Researcher: How does a small protein grip a surface crowded with charged side chains that water already solvates well? That is the problem at this site on a class I SAM-dependent methyltransferase from Roseobacteraceae.

The target sequence is: MSFNSLAIEEILMIPKPAQQARSDGRRDFWNQFYESSAESWELSLPSQFAAFVANEIDRKAHVVDIGCGNARDSFFFSRHGFLVTGLDASEVAVASAREHTKTQGGDGLEFAITNLKDGMVQQVLSNRRAKAVCIYARFFLHAITDDEEDSLIDALHEGCQPGDIVAFEYRTLADRDTTKVAPPHFRRYLCAAELDEKMKQFQFTKRYGVEGVGFAKYKAEDAIVARAIYEKGL

The starting minibinder, of 82 residues, is: MSRYRRRLYYRLRALLELATPEQRPKVAAMVEQADRDPDGFEAAVRSHPRGSDPFKDSDRAVLLDLLNRDYGVSDDFVRRYR

Modelled complex:
């Protein structure tokens, strides 16, 4: 006969971390991911999307990297003369990014923690560091809930000024059945038409869009992604 | 309009845009009913049985299930976008 072990949290009546920070353990997953995957070569190369976006925005823009992770793309933008604010919910990722700033980034690079509902995006936009802003989110939207996405887009609607750019790359419904390299974790798959309709209702005009493979290769994975660039209208 | 109801309309409108010529009149019929009775439309979505997986059992999935059940949208269209 074996005991069914009680979790330490149940025995000690300590609330689980996900209940205090977020309800589903996603912060803990990403913290562990970033603790275990600090490959320096990834920090020296941008994603394809970051390189593409850099050529599409004002050279003096303030880039706000939403869900910056290990800050790979933040460092790329910073090295190319952009002012950069990186935001992530993972305190491990933010701490790592700050440490690597000493060797990887330029002077205009800063990081902060956000859960999208704490007002940080609004604060960054109200204290914008340049006339032009680019909101940049790569592989982020499919890793958050519908409500978190609505919170983000509400903040962008209120804080972006005419001419500001929003650049998204995300996994779509077509990617649902493809083999993934990363361990199983929370993913919702987006419909690009739905996101486009939502952005339009918040006065963002789509300037560019594509969906397909070959855009986001990573090891053996070639995710089916959508890319979109939106511009804030009047 | 509430954030929730607005999200339902984005999703329904996106499905209308994605619909094939055969399915479009069926999706349009739900859009028309939602316009006629927004409270009833929202209530139907909220009350529709769904599983406990917030990602598979999303409001988009509910809308597609209702389109299939009540408006005759094809199983293939549901499978593609659910």
């Amino acid at each position: 006969m074996s005991f069914n072990s009680l979790a330490i949290e149940e025995i000690l009546m300590i609330p689980k971390p996900a209940q205090q920070a977020r309800s589903d353990g996603r912060r803990d997953f990403w913290n562990q991911f970033y603790e275990s995957s600090a490959e320096s070569w990834e920090l020296s190369l941008p994603s394809q999307f970051a390189a593409f976006v850099a050529n599409e925005i004002d050279r003096k823009a303030h880039v706000v990297d939403i869900g910056c992770g290990n800050a790979r793309d933040s460092f790329f933008f910073s090295r190319h003369g952009f002012l950069v604010t990186g935001l992530d919910a993972s305190e491990v990722a933010v701490a790592s990014a700050r440490e690597h700033t000493k060797t990887q980034g330029g002077d205009g690079l800063e990081f902060a923690i956000t859960n999208l509902k704490d007002g940080m995006v609004q604060q960054v936009l109200s204290n914008r560091r340049a006339k032009a802003v680019c909101i940049y989110a790569r592989f982020f939207l499919h890793a958050i809930t519908d409500d978190e996405e609505d919170s983000l887009i509400d903040a962008l609607h209120e804080g972006c000024q005419p001419g500001d750019i929003v650049a998204f790359e995300y996994r779509t419904l077509a990617d649902r059945d493809t083999t993934k390299v990363a361990p199983p974790h929370f993913r919702r798959y987006l419909c690009a038409a739905e996101l486009d309709e939502k952005m339009k209702q918040f006065q963002f005009t789509k300037r560019y869009g594509v969906e397909g493979v070959g855009f986001a290769k990573y090891k053996a994975e070639d995710a089916i992604v959508a890319r979109a660039i939106y511009e804030k209208g009047l | 309009m509430s954030r929730y109801r607005r999200r339902l309309y984005y999703r329904l409108r996106a499905l209308l845009e994605l619909a094939t010529p055969e399915q479009r009149p069926k999706v349009a019929a739900m859009v028309e009913q939602a316009d006629r009775d927004p409270d009833g439309f929202e209530a139907a979505v909220r009350s529709h049985p769904r599983g406990s997986d917030p990602f598979k059992d999303s409001d988009r999935a509910v809308l597609l299930d209702l389109l299939n059940r009540d408006y005759g949208v094809s199983d293939d269209f549901v499978r593609r976008y659910r």

Modeller: All the structures and effects discussed here are a structural model's predictions, plausible but not verified by measurement. The binder's first helix lies against the target's helices. Its Arg3, Arg7 and Arg11 pair with carboxylates, while Tyr10 rests against target Lys198, Gln201 and Phe202. Further along the binder, Phe55 meets target Phe186 in a loop, and Arg60 pairs with target Glu194.

Researcher: What do Glu17→Lys and Lys56→Arg do for the binder?

Modeller: Predicted binding is improved, and this becomes the best design so far. Glu17, in the first helix, sits near the like-charged target Glu197. Lysine turns that repulsion into a salt bridge, although it approaches target Lys200. The reversal probably explains the gain, since neither residue at loop position 56 makes a lasting contact, but the substitutions come together and the pose also shifts.

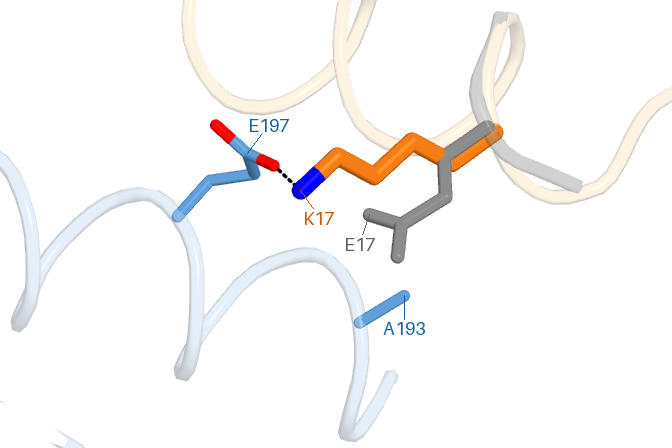
Glu17→Lys near target Ala193 and Glu197, with the old side chain gray, the new one orange and target residues blue. Throughout, dashed lines are the polar contacts of just the one model drawn; the description keeps to bonds found in a majority of the models.

Researcher: What about Arg3→Tyr with Phe55→Glu?

Modeller: The pair is predicted to be neutral and is not kept. In the first helix, tyrosine trades salt bridges to target Asp147 and Asp154 for a hydrogen bond and packing with Asp154. Phe55 only grazes the target in the current pose, whereas glutamate pairs with target Arg176, and binder Arg56 reaches target Asp177. Losses and gains may cancel.

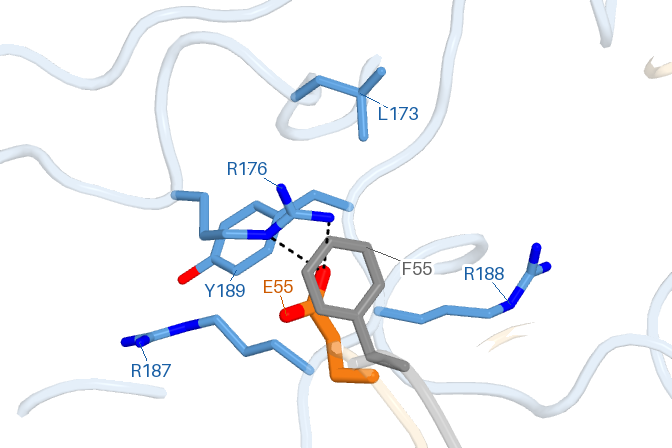
Phe55→Glu with target Leu173, Arg176, Arg187, Arg188 and Tyr189.

Researcher: And Lys17→Ala with Tyr71→Phe?

Modeller: The modelled interaction gets weaker. Alanine gives up the salt bridge to target Glu197, while binder position 71, in the fourth helix, has no stable contact either way. That suggests a positive charge at 17 contributes beyond simply removing the original acid.

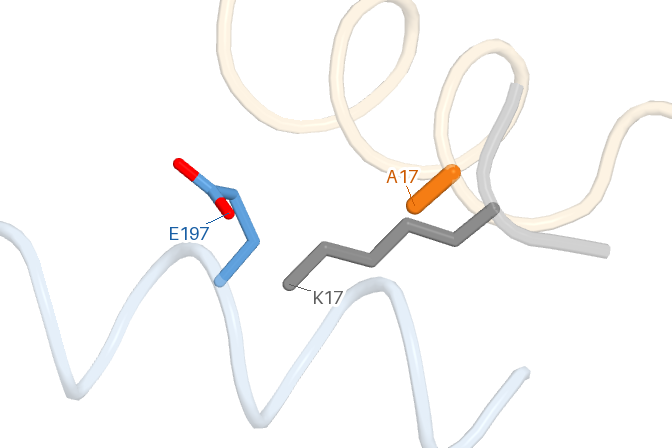
Lys17→Ala beside target Glu197.

Researcher: How does the mutant with Tyr10→Val and Leu18→Ile fare?

Modeller: It is less likely to bind, by the model. Valine touches target Glu197 and Lys198 but lacks the ring's reach to Gln201 and Phe202. Isoleucine only brushes target Ala193, where leucine sits snugly. Both new residues are β-branched, which also suits a helix less well, so either could be responsible.

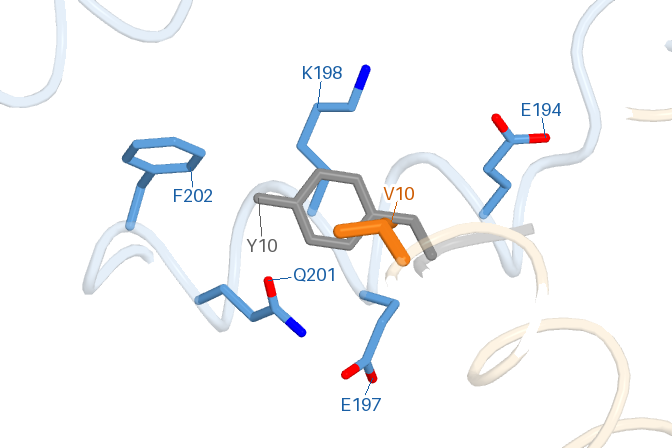
Tyr10→Val among target Glu194, Glu197, Lys198, Gln201 and Phe202.

Researcher: What happens with Tyr10→Met and Lys17→Arg?

Modeller: Predicted binding is sharply reduced. Arginine preserves the salt bridge to target Glu197, and methionine lies along Glu197, Lys198 and Gln201 but misses Phe202. Binder Arg11 also comes near the like-charged target Arg188. Exchanging a rigid ring for a flexible chain may be the main cost, though it is not isolated.

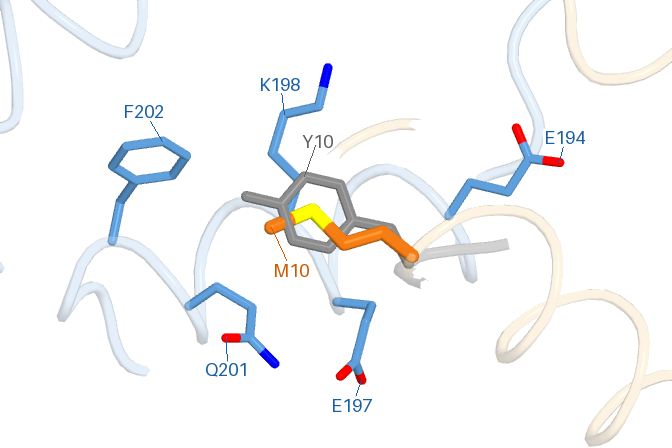
Tyr10→Met with target Glu197, Lys198, Gln201 and Phe202.

Researcher: And Arg3→Lys together with Arg80→Asp?

Modeller: That is computed to be unfavorable. The broad guanidinium-tipped side chain of Arg3 engages target Asp147, Asp150, Ser151 and Asp154, while lysine retains only the Asp154 salt bridge. In the fifth helix, Asp80 loses a glancing contact with target Arg176. The thinner network at position 3 seems the likelier cause.

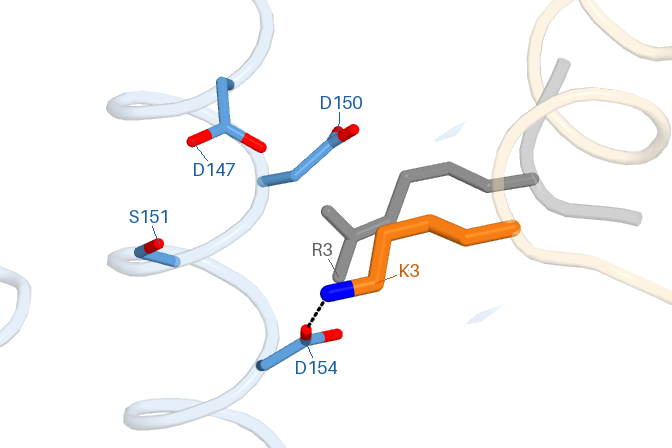
Arg3→Lys facing target Asp147, Asp150, Ser151 and Asp154.

Researcher: What do Arg13→Ala and Tyr81→Arg give?

Modeller: They are predicted to be strongly deleterious. Beforehand, Arg13 in the first helix leans on target Glu197, and Tyr81 in the fifth skims target Leu173. The mutant cannot be placed reliably on the target, and those modest contacts do not explain so large an effect.

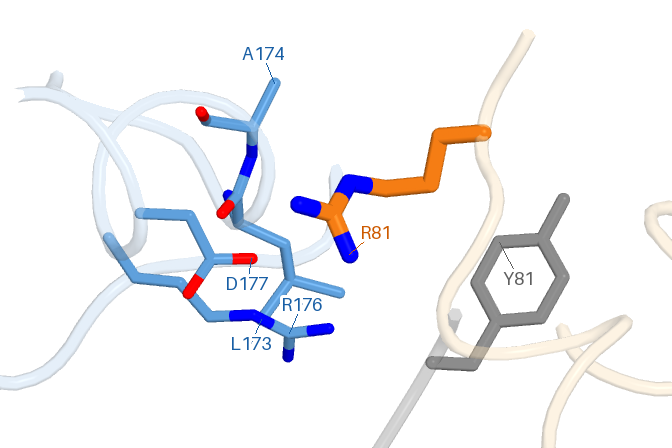
Tyr81→Arg laid onto the earlier design's pose, near target Leu173, Ala174, Arg176 and Asp177.

Researcher: What about Arg7→Leu with Tyr81→Ala?

Modeller: This mutant is far less likely to bind, by the model, and its placement is also uncertain. Arg7 lies against target Asp146 and forms a salt bridge with Asp150, which leucine cannot do. However, this mutant and the previous one both remove binder Tyr81, so its loss could matter too, perhaps through the binder's own fold.

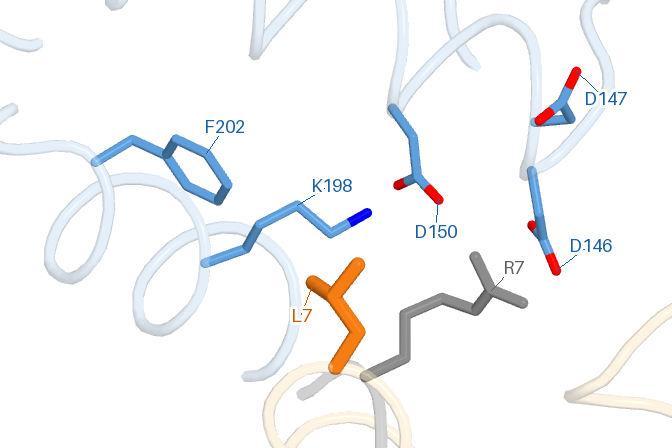
Arg7→Leu with target Asp146, Asp147, Asp150, Lys198 and Phe202.

Researcher: How do Tyr10→Asn and Arg11→Lys compare with the best design so far?

Modeller: Predicted binding is reduced. Lysine maintains the salt bridges to target Asp146 and Glu194. Asparagine hydrogen-bonds to target Gln201 but loses the ring's packing across Lys198, Gln201 and Phe202. A small polar contact appears a poor exchange for that surface, although lysine may share the cost.

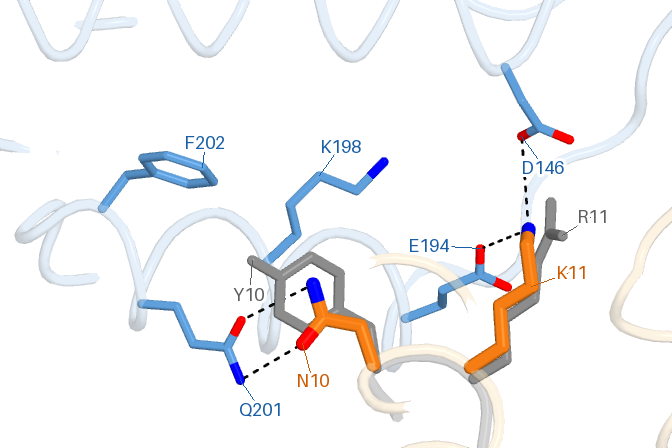
Tyr10→Asn and Arg11→Lys with target Asp146, Glu194, Lys198, Gln201 and Phe202.

Researcher: And Phe55→Ser with Asp75→Ala?

Modeller: Predicted binding is essentially unchanged, so neither is carried forward. Serine just grazes target Arg176, and position 75 in the fifth helix has no persistent contact before or after. The pose moves: binder Leu18 leaves target Ala193, while binder Tyr81 gains contacts with target Cys191 and Glu194. The phenyl ring at 55 looks dispensable.

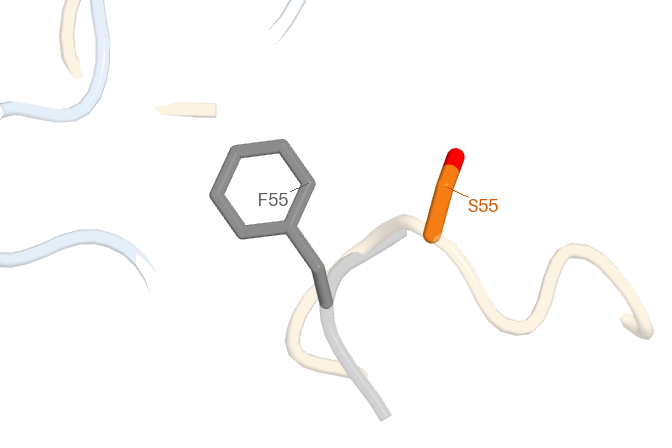
Phe55→Ser, with the old binder laid onto the new pose and no target residue close enough to draw.

Researcher: What does Tyr10→Trp do alone?

Modeller: The modelled interaction gets much weaker. Tryptophan still covers target Lys198, Gln201 and Phe202 and even adds a hydrogen bond to Gln201, so the contacts do not account for this. The larger ring may fit awkwardly between the helices.

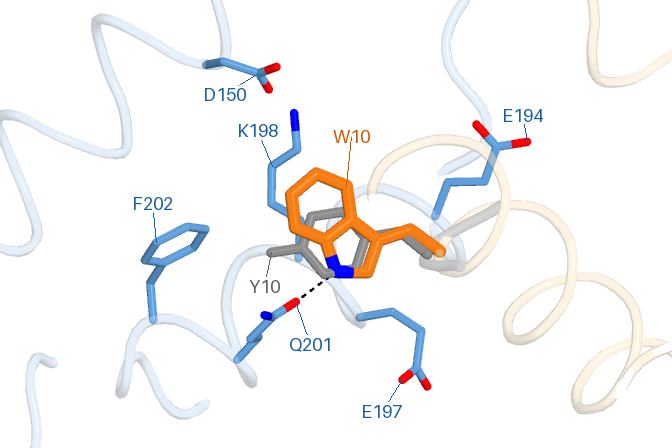
Tyr10→Trp among target Asp150, Glu194, Glu197, Lys198, Gln201 and Phe202.

Researcher: What about Arg6→Lys and Arg60→Ile?

Modeller: Together they are computed to be highly unfavorable, leaving no dependable bound arrangement. Arg6, in the first helix, only brushes target Phe202. Arg60, in the fourth, rests on target Leu173 and pairs with Glu194. Isoleucine cannot supply that charge, which makes it the stronger suspect.

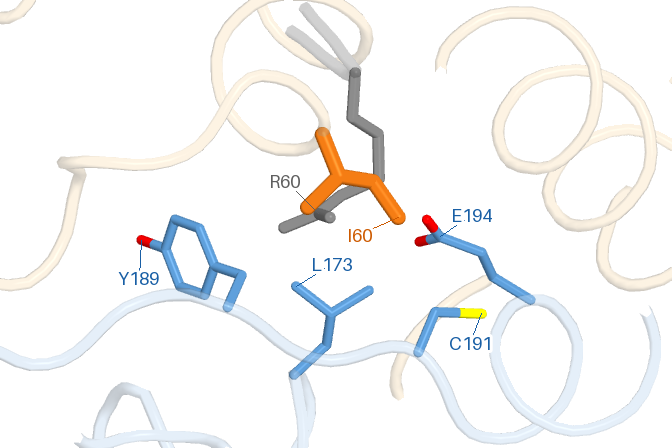
Arg60→Ile near target Leu173, Tyr189, Cys191 and Glu194.

Researcher: What does Phe55→Asn do alone?

Modeller: It is predicted to be beneficial and joins the best design so far. Where phenylalanine makes only loose contact, Asn55 forms a backbone hydrogen bond to target Arg176, hydrogen-bonds to the backbone of Arg187 and settles against Tyr189. Binder Arg56 gains a salt bridge to target Asp177, although binder Arg60 nears the like-charged Arg176. Since the glutamate and serine mutants are neutral, the amide's particular reach and bonding pattern may matter more than polarity alone.

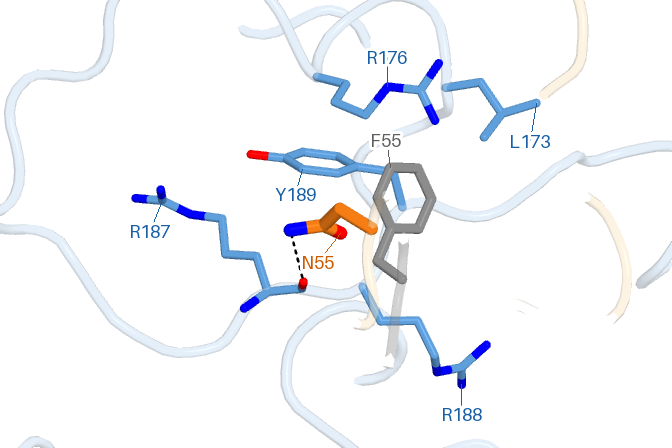
Phe55→Asn with target Leu173, Arg176, Arg187, Arg188 and Tyr189.

Researcher: And Tyr9→Glu with Gln23→Asp?

Modeller: The modelled interaction gets stronger, and both are kept. Neither original residue holds a target contact. Glu9, in the first helix, scarcely reaches target Gln201, while Asp23, in the second, gains no steady partner. Binder Arg82 even loses a backbone hydrogen bond to target Arg176. The contacts leave this gain unexplained.

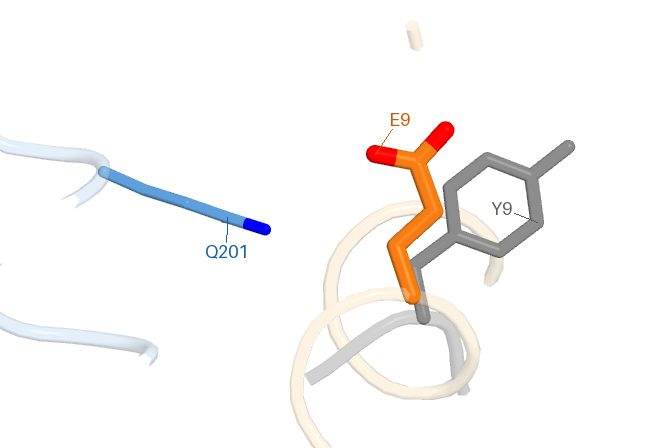
Tyr9→Glu beside target Gln201.

Researcher: How about Arg11→Tyr with Arg13→His?

Modeller: Predicted binding is greatly reduced. Tyrosine hydrogen-bonds to target Asp146 and touches Glu194, but arginine's salt bridges to both vanish. Histidine preserves the packing on target Glu197. The binder's loop also loses its backbone hydrogen bond to target Arg176 and its salt bridge to Asp177. The missing charge at 11 is plausibly the main cause.

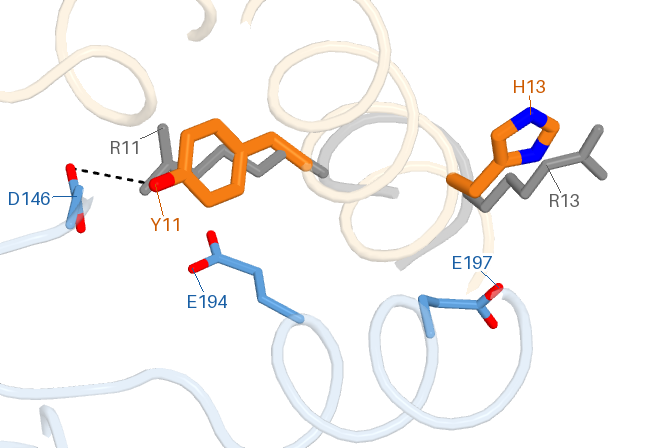
Arg11→Tyr and Arg13→His with target Asp146, Glu194 and Glu197.

Researcher: And Arg11→Trp by itself?

Modeller: It is predicted to be severely deleterious. Tryptophan lies against target Cys191 and Glu194 but cannot replace the salt bridges to Asp146 and Glu194. Binder Arg6 and Asn55 also lose their packing on target Phe202 and Tyr189, respectively. With the milder loss in the lysine mutant, this suggests that position 11 needs charge more than bulk.

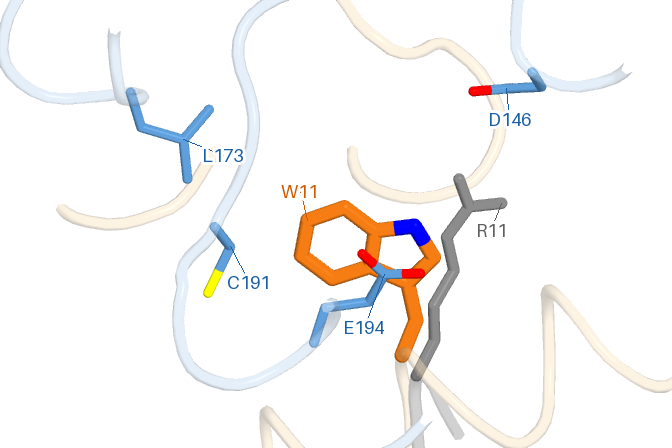
Arg11→Trp among target Asp146, Leu173, Cys191 and Glu194.

Researcher: Which design is best overall?

Modeller: The one carrying Tyr9→Glu, Glu17→Lys, Gln23→Asp, Phe55→Asn and Lys56→Arg. Its predicted binding is greatly improved over the start, and its interface is modelled with confidence.

Its sequence is: MSRYRRRLEYRLRALLKLATPEDRPKVAAMVEQADRDPDGFEAAVRSHPRGSDPNRDSDRAVLLDLLNRDYGVSDDFVRRYR

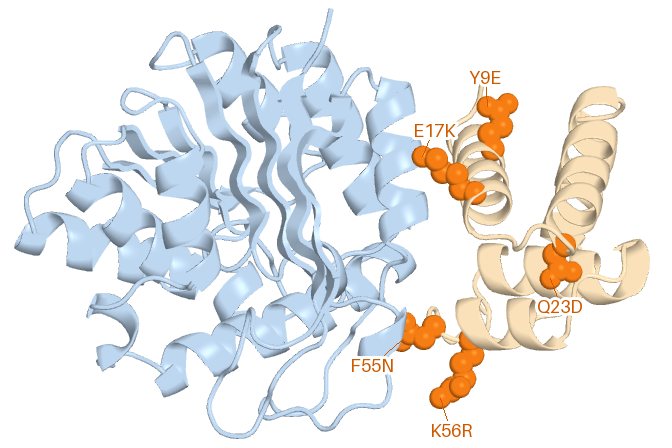
The whole final complex, with the target pale blue, the binder pale orange and side chains that differ from the start as orange spheres.

Researcher: So what does this target want from a binder?

Modeller: The predictions favor a helix that presents positive charges to the target's acids: Arg3 to Asp154, Arg7 to Asp147 and Asp150, Arg11 to Asp146 and Glu194, and Lys17 to Glu197. Among them, tyrosine is preferred at binder position 10, where it ends up against target Glu194, Glu197 and Lys198, while nonpolar Ala14 and Leu18 cover target Ala193. Beyond that helix, they favor asparagine at 55 to bond with the target's loop backbone, accompanied by Arg56 at target Asp177 and Arg60 at target Glu194.

They disfavor aromatic residues at 11, either smaller side chains or tryptophan at 10, an acid facing target Glu197, and hydrophobic replacements for the salt-bridging arginines. The evidence is clearest at binder positions 10, 11 and 55, where single substitutions isolate the effect; the rest is inferred from contacts and paired changes.